# A minibinder against the Leeia ribonuclease P protein component

The starting design is a 76-residue minibinder with three helices and a long N-terminal loop. Its second helix lies against the target, the ribonuclease P protein component from Leeia, with the loop and the third helix making further contacts.

Target sequence: MPVSASDAGGVDHRFSRQYRLTKTDEYSSVFGFRRSFRGQYFQLLYRPVPGGLPRLGIVVSKKVAKAAHDRNYAKRVCREFFRLHRALFAGHDVVIRVQARLLPSQSDLFRQELFSLSRRLRVSS

Starting design: MKKEKSFDDFYDYNEEEMNKIYKRAKKFAKKYKGISEEQIELLVEALAQMYPSEDEVIKQFKKAIRKYQKERKKEQ

Predicted starting complex, target first:
Amino acid sequence: MPVSASDAGGVDHRFSRQYRLTKTDEYSSVFGFRRSFRGQYFQLLYRPVPGGLPRLGIVVSKKVAKAAHDRNYAKRVCREFFRLHRALFAGHDVVIRVQARLLPSQSDLFRQELFSLSRRLRVSS
Amino acid sequence: MKKEKSFDDFYDYNEEEMNKIYKRAKKFAKKYKGISEEQIELLVEALAQMYPSEDEVIKQFKKAIRKYQKERKKEQ
Repeated sequence: MPVSASDAGGVDHRFSRQYRLTKTDEYSSVFGFRRSFRGQYFQLLYRPVPGGLPRLGIVVSKKVAKAAHDRNYAKRVCREFFRLHRALFAGHDVVIRVQARLLPSQSDLFRQELFSLSRRLRVSS
Repeated sequence: MKKEKSFDDFYDYNEEEMNKIYKRAKKFAKKYKGISEEQIELLVEALAQMYPSEDEVIKQFKKAIRKYQKERKKEQ
């Protein structure tokens, strides 16, 4: 069964397929727009989609995360942030590129940077 | 060789495999002007998690590059 949208009384924080970039053209459109915000750990690439649901793609640079568990952790960090803060992404297709190894002991830094980068989507038009 | 998806529903290539994919992608992209190395890396990284083999990744990369260049020419 597909993931149900039946959570009563709350904001849906699940990362269902409607909130994912899943096709080549979707990623290419974001990259072709050539707009991004860059921090220490992440590059946030985006394309405005007026009236659209927020959608996320994640890419992890293999140069910074050589072990599979490191890449999986990095993807989990990004998905969890998006799930909890989806409103920041409203009206955009976004790709988060992980450009530094993410150590679990530094998780507050990752969340702080992702928030700093993502809130800039609210002031771009 | 066909890769299996990870627990998170993505394909995952190791550094050696990714270097092979990058080399093939760069070779194809040399045919076109205005494609930066960063754009090649971004697209390869995205496609590698979406497709189960190096050949399919490269097939999709070629399609995306051709479409991008066609669209840029129309805008000029």

On helix 2, binder Leu42, Leu43, Ala46 and Met50 cover a patch around target Tyr27 and Phe31, while binder Gln49 hydrogen-bonds to the backbone of target Ile58. Around this core, acidic side chains meet the target's many arginines and lysines. Helix 3 runs past the target stretch from Thr24 to Arg34.

Every structure and outcome here is a computational prediction, with nothing measured in the lab. Each mutant is built on the best design so far, called the template. Mutations are always in the binder, and target residues are identified as such.

1. The first mutant combines Phe10Asp, Gln39Glu and Tyr68Phe. Phe10 rests against target Lys75, Gln39 and Tyr68 both hydrogen-bond to target Arg34, and Tyr68 also touches target Gly32. With these mutations, the predicted association seems to improve, and this becomes the template. Asp10 forms salt bridges with target Lys75 and Arg79, Glu39 pairs with target Arg34, and Phe68 lies over target Ser28, Phe31 and Gly32. Better charge matching and a better-seated ring may both help, but their contributions cannot be separated.

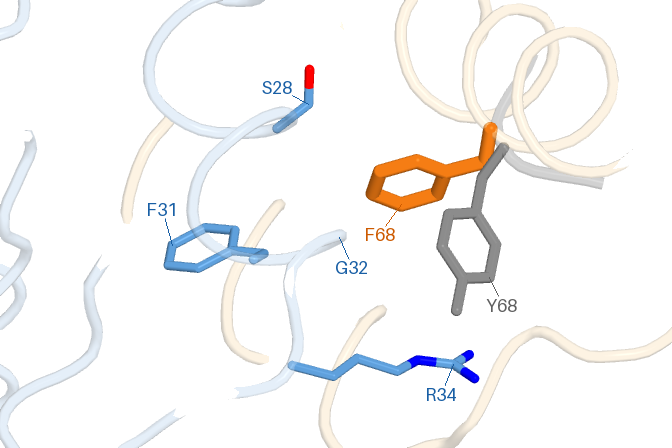
Tyr68Phe, with the old side chain in gray, the new one in orange, and target Ser28, Phe31, Gly32 and Arg34 in blue. The close-ups each come from a single predicted structure, whose polar contacts are dashed; a bond that most other predictions lack is treated as absent in the text.

2. Glu38Gln and Leu43Gln alter helix 2, where Glu38 pairs with target Arg38 and Leu43 sits against target Ser28 and Phe31. The calculations indicate that the pair disfavors complex formation, so the template stays. Both glutamines find hydrogen bonds, position 38 with target Arg38 and Gln43, and position 43 with target Ser28. These probably do not repay the loss of a salt bridge and the placement of a polar amide against target Phe31.

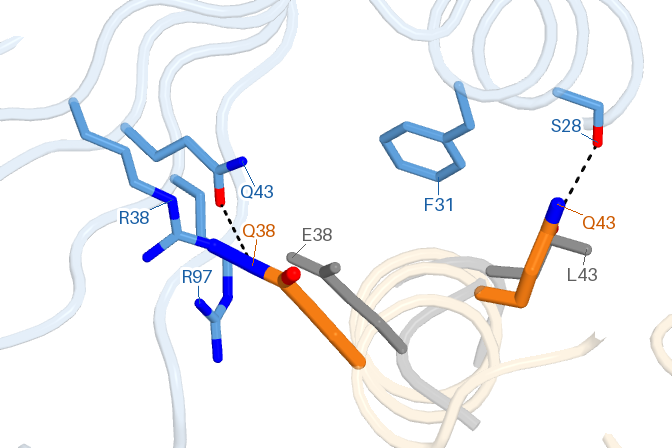
Leu43Gln and Glu38Gln with target Ser28, Phe31, Arg38, Gln43 and Arg97.

3. Next come Met18Glu, Glu41Asp and Glu45Asp. Met18 in helix 1 grazes target Lys62. On helix 2, both glutamates pair with target Arg97, while Glu41 also reaches target Lys63 and Glu45 touches target Val59. This mutant is predicted to perform on par with the template and is not kept. The shorter aspartates lose those salt bridges, and Glu18 settles against target Lys62. Either the bridges matter little or the new contact offsets them.

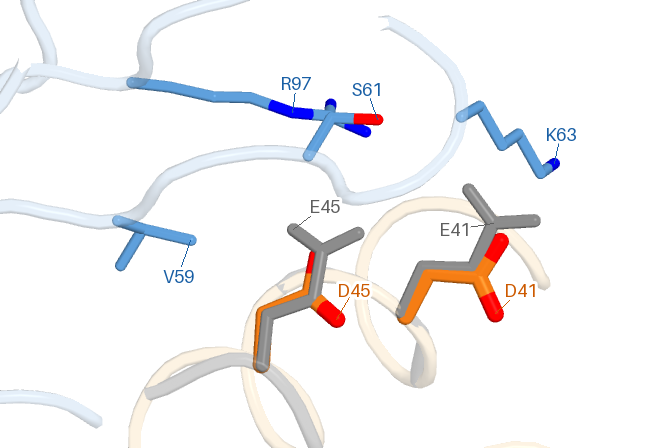
Glu45Asp and Glu41Asp with target Val59, Ser61, Lys63 and Arg97.

4. Leu43Ile is paired with Lys59Glu. Leu43 contacts target Ser28 and Phe31, whereas Lys59 in helix 3 has no consistent partner. With both changes, the modelled association appears to improve, and they are carried forward. Ile43 stays on target Phe31 but leaves target Ser28, which now meets Ala64 and Lys67 of binder helix 3. The branched side chain may let that helix seat better, although Glu59, still without a partner, could help by making the binder more negative toward a basic target.

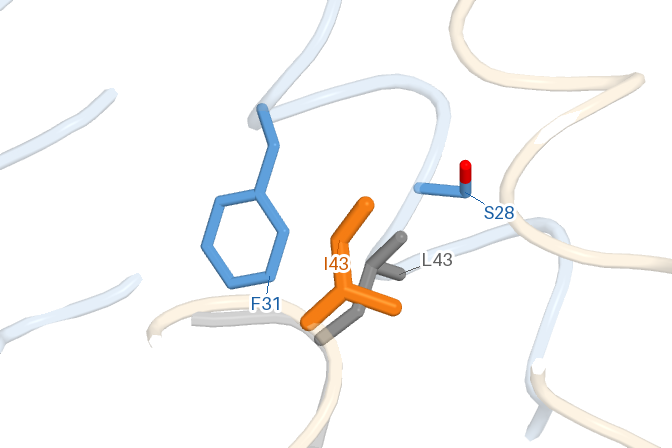
Leu43Ile with target Ser28 and Phe31.

5. Phe7Pro replaces a loop residue that only brushes target Arg76. The calculations find it neutral toward complex formation, and the template is unchanged. Pro7 makes no lasting contact, and neighboring Asp8 loses some packing against target Arg79. The aromatic ring seems to contribute little here.

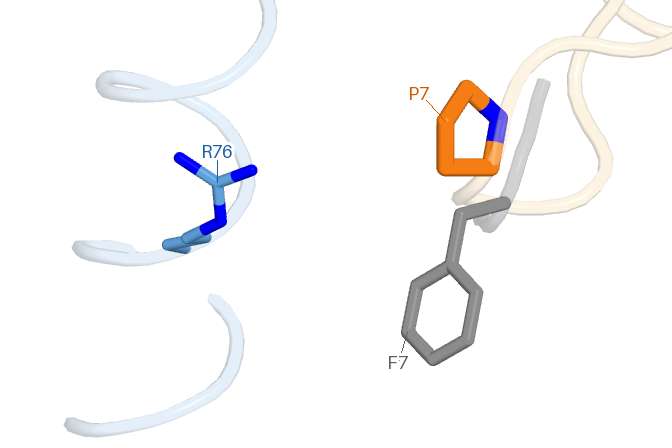
Phe7Pro with target Arg76.

6. Gln49Tyr and Phe68Leu come together. Gln49 hydrogen-bonds to target Lys75 and the backbone of target Ile58, and Phe68 covers target Phe31 and Gly32. The mutant is predicted to perform far worse than the template and is dropped. Tyr49 leans on target Lys75 without either hydrogen bond, Leu68 only skims the surface, and helix 3 loses its recently gained contacts. Losing an amide suited to bonding with backbone, or a broad flat ring, could each explain this.

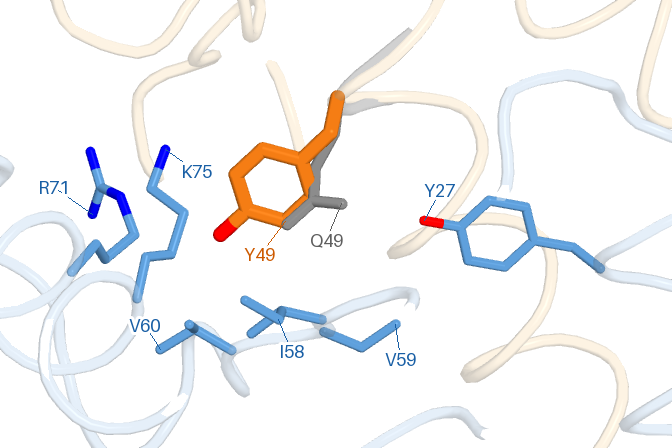
Gln49Tyr with target Tyr27, Ile58, Val59, Val60, Arg71 and Lys75.

7. Glu39Asp, Leu42Val and Ile43Thr each shrink a helix 2 side chain. Glu39 pairs with target Arg34, Leu42 touches target Phe31 and Arg97, and Ile43 shares that same ring. With these mutations, the predicted association deteriorates sharply, and none is kept. The new residues retain their partners, but Ala64 and Lys67 lose their hold on target Ser28. Smaller, less hydrophobic side chains probably cover target Phe31 less well and may unsettle helix 3.

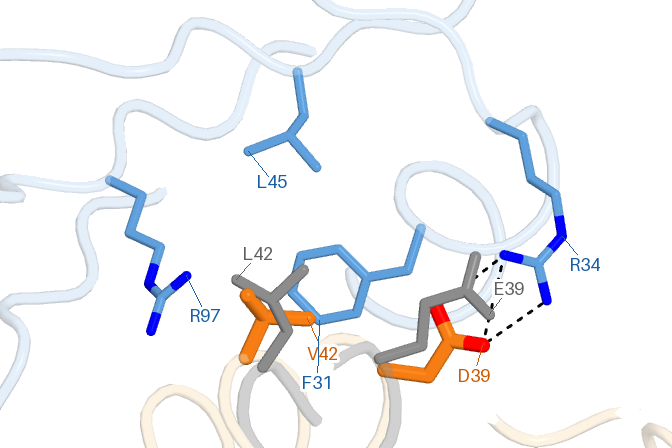
Leu42Val and Glu39Asp with target Phe31, Arg34, Leu45 and Arg97.

8. Lys67Gln changes a helix 3 residue lying against target Asp25 and Ser28. The calculations indicate that it favors complex formation, and it joins the template. Gln67 keeps both contacts and adds a hydrogen bond to target Ser29, while binder Arg72 gains one to the backbone of target Gly32. A neutral amide seems to suit these small polar residues, and shedding a positive charge may also help.

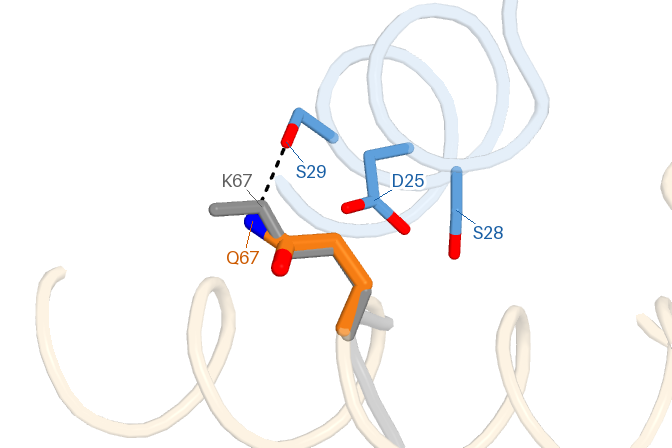
Lys67Gln with target Asp25, Ser28 and Ser29.

9. Lys5Glu reverses a charge in the N-terminal loop, at a position with no stable target contact. In the prediction, the mutant performs level with the template, which stays. Glu5 finds no partner either, and Asp10 loses its bridge to target Arg79. Extra negative charge is apparently not enough by itself.

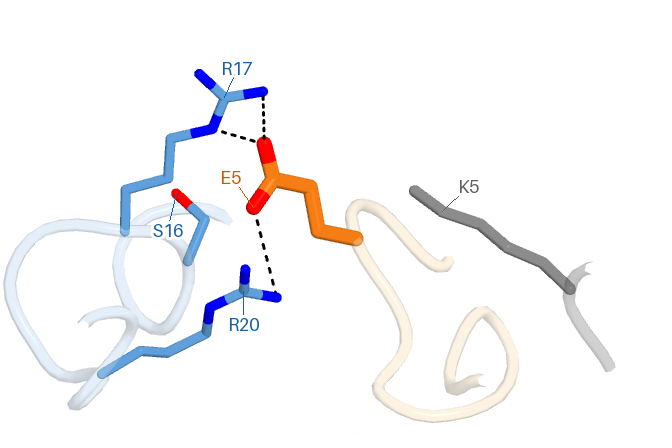
Lys5Glu, with the old binder laid onto the new pose, near target Ser16, Arg17 and Arg20.

10. Glu75Gln sits at the end of helix 3, where the glutamate lies against target Phe33. With this mutation, the computed association seems to hold, and the template is retained. Gln75 makes the same contact, which suggests that it does not depend on charge.

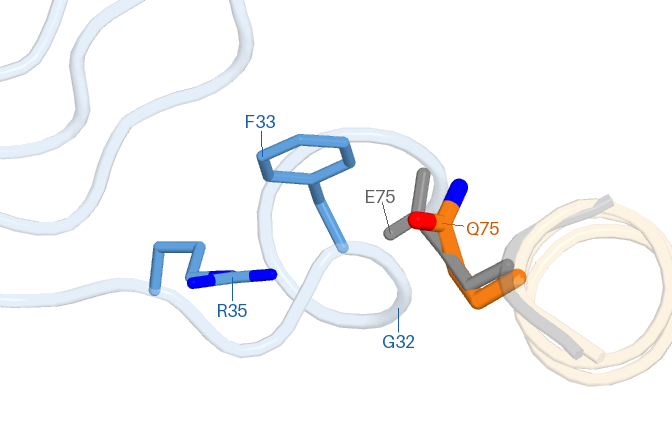
Glu75Gln with target Gly32, Phe33 and Arg35.

11. Glu4Lys reverses another loop charge that has no regular partner on the target. The calculations show no clear effect on complex formation, and it is not adopted. Lys4 also stays out of the interface, the likely reason its charge makes little difference.

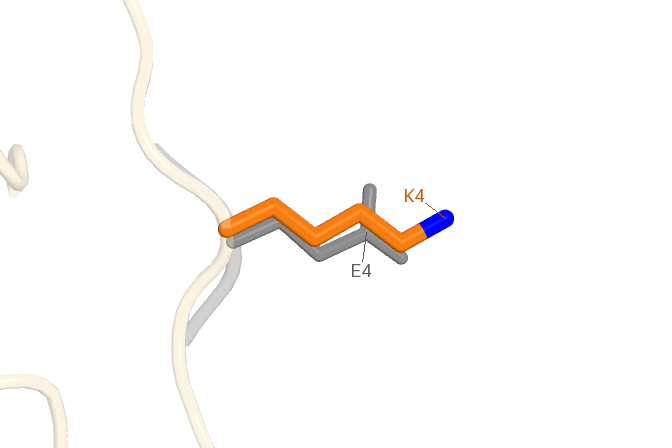
Glu4Lys, with no target residue close enough to be drawn.

12. Met18Ile returns to helix 1, where the methionine makes glancing contact with target Lys62. The mutant is predicted to match the template and is set aside. Ile18 rests more fully on that lysine, but this peripheral contact seems to carry little weight, as with glutamate earlier.

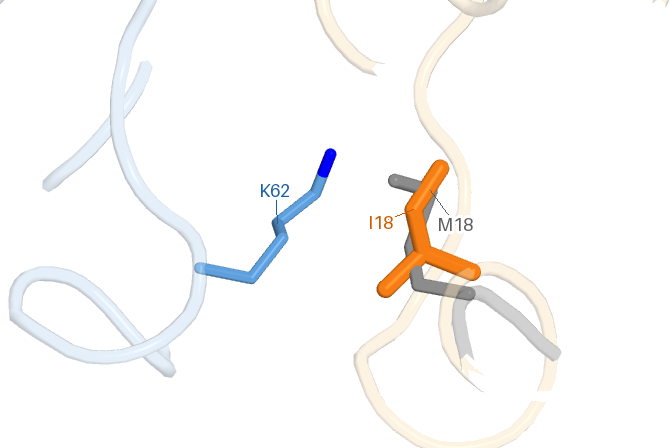
Met18Ile with target Lys62.

13. Phe7Pro is now combined with Met50Phe. In this template Phe7 grazes target Asn72, and Met50 lies against target Lys23 and Tyr27. With the pair, the modelled association seems to deteriorate, so the template stands. Pro7 has no partner, and Phe50 keeps target Tyr27 but trades target Lys23 for Thr22. Since Phe7Pro was neutral on an earlier template, suspicion falls on the rigid ring, which may fit these surroundings less well than flexible methionine.

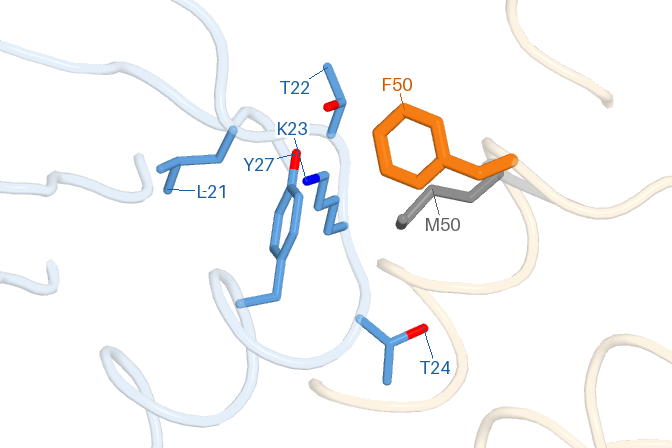
Met50Phe with target Leu21, Thr22, Lys23, Thr24 and Tyr27.

14. Arg72Lys keeps the charge of a helix 3 residue that hydrogen-bonds to the backbone of target Gly32 and lies alongside target Arg34. The calculations indicate that it strongly disfavors complex formation, and arginine stays. Lys72 loses target Gly32 yet remains beside the positive target Arg34, and the backbone hydrogen bonds linking Ala64 and Phe68 to target Ser28 disappear. The guanidinium group probably anchors helix 3, whereas lysine keeps the repulsion without the anchor.

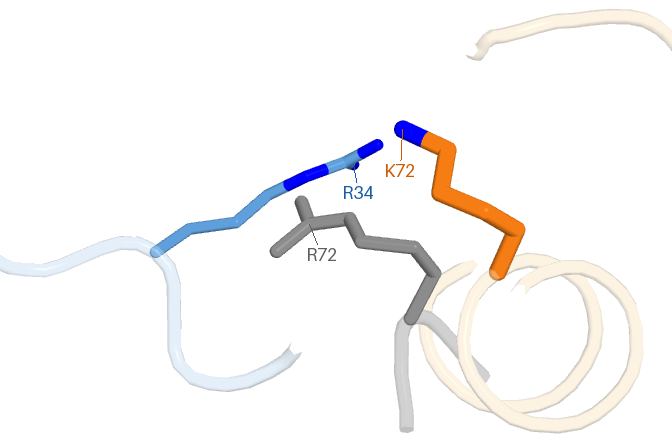
Arg72Lys, with the old binder laid onto the new pose, beside target Arg34.

15. Arg66Lys makes the same exchange at a helix 3 position with no persistent target contact. This mutant is predicted to do about as well as the template, which is kept. Lys66 also has no partner, so the sensitivity at position 72 likely reflects its particular contacts.

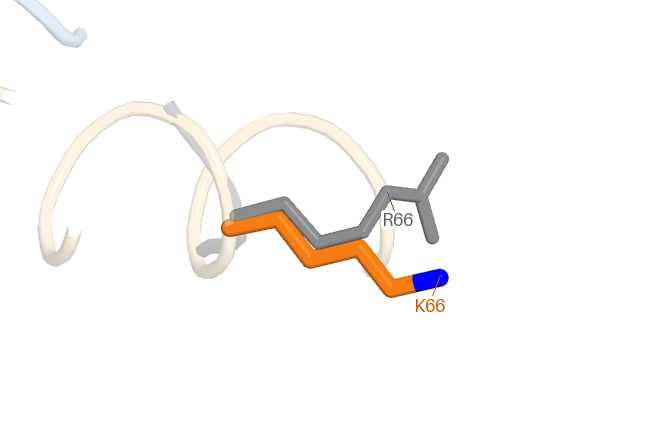
Arg66Lys, with no target residue near enough to be shown.

16. Ala46Met comes with Glu75Gln. Ala46 sits in the core against target Tyr27 and Phe31, and Glu75 touches target Phe33. With these changes, the predicted association appears to hold, and neither is taken forward. Met46 additionally reaches target Thr24 and Val59, Gln75 keeps its contact, and Asp10 switches its salt bridges to target Lys62 and Arg71. The core seems to have room for a longer side chain without clearly benefiting.

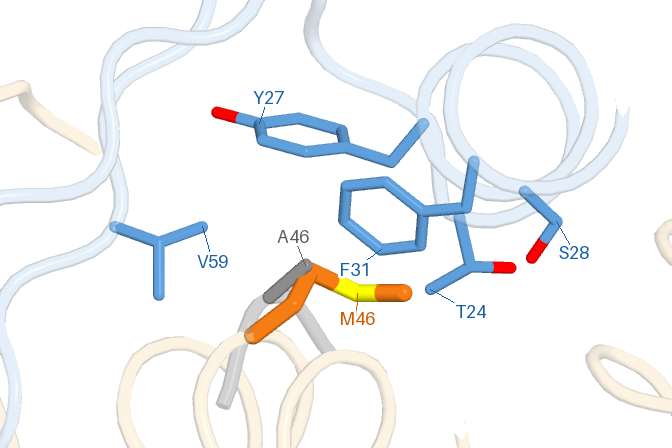
Ala46Met with target Thr24, Tyr27, Ser28, Phe31 and Val59.

17. Ala46Met is next paired with Met50Phe. Both original residues touch target Tyr27, with Ala46 also on target Phe31 and Met50 on target Lys23. The calculations find the pair neutral toward complex formation, leaving the template in place. Met46 spreads as before, Phe50 meets target Thr24 and Tyr27, and the binder's loop picks up target Arg20 and Thr22, while Gln49 loses its bond to target Lys75. The added contacts may offset a cost of Phe50, whose effect appears to depend on its neighbors.

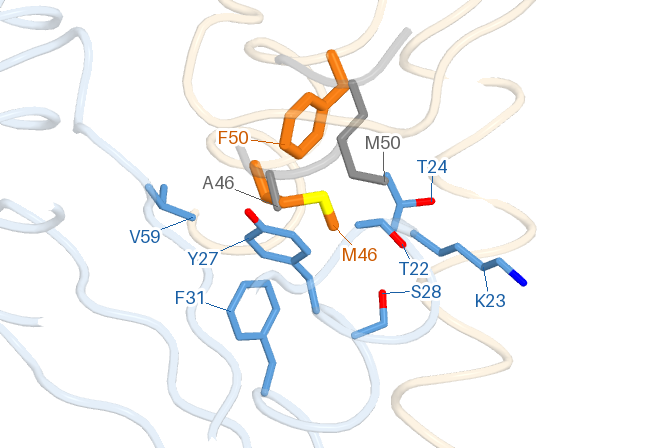
Ala46Met and Met50Phe with target Thr22, Lys23, Thr24, Tyr27, Phe31 and Val59.

18. Tyr13Ala, Met50Phe and Arg72Ala are made together. Tyr13 in the loop has a backbone hydrogen bond to target Lys62, Met50 touches target Lys23 and Tyr27, and Arg72 engages target Gly32 and Arg34. The mutant is predicted to perform worse than the template and is discarded. Ala13 preserves the backbone bond, Phe50 retains only target Tyr27, and Ala72 scarcely reaches the target. Positions 50 and 72 are the likely causes, though the contacts do not establish why the loss is milder than with Arg72Lys alone.

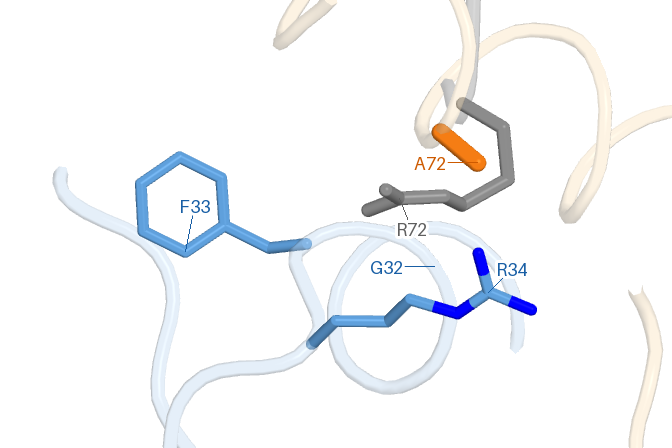
Arg72Ala with target Gly32, Phe33 and Arg34.

The best design is mutant 8, carrying Phe10Asp, Gln39Glu, Leu43Ile, Lys59Glu, Lys67Gln and Tyr68Phe. It is predicted to be far better than the start, and its interface is modelled with confidence.

Final design: MKKEKSFDDDYDYNEEEMNKIYKRAKKFAKKYKGISEEEIELIVEALAQMYPSEDEVIEQFKKAIRQFQKERKKEQ

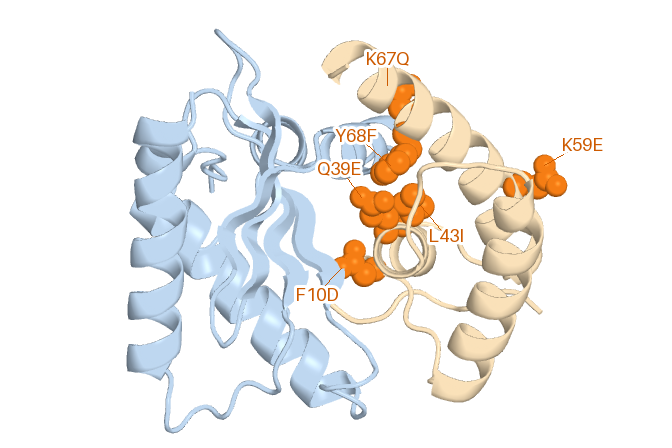
The final complex, with the target in pale blue, the binder in pale orange, and side chains that differ from the start as orange spheres.

Against this target, the predictions favor a hydrophobic face on helix 2 over target Tyr27 and Phe31: leucine at 42, isoleucine at 43, alanine or methionine at 46, and methionine at 50, with Gln49 bonding to the target backbone. On helix 3 they favor a neutral amide at 67, an aromatic ring at 68 and arginine at 72, together holding the target from Ser28 to Gly32. The evidence is cleanest for 67 and 72, each of which was changed alone. Acidic residues at 10, 38 and 39 appear to suit the basic rim, while single changes at 4, 5, 7, 18, 66 and 75 make little difference. The predictions argue against replacing Arg72 and, less certainly because the mutations came in groups, against smaller or polar residues at 42 and 43, tyrosine at 49, leucine at 68, and phenylalanine at 50 while 46 remains alanine.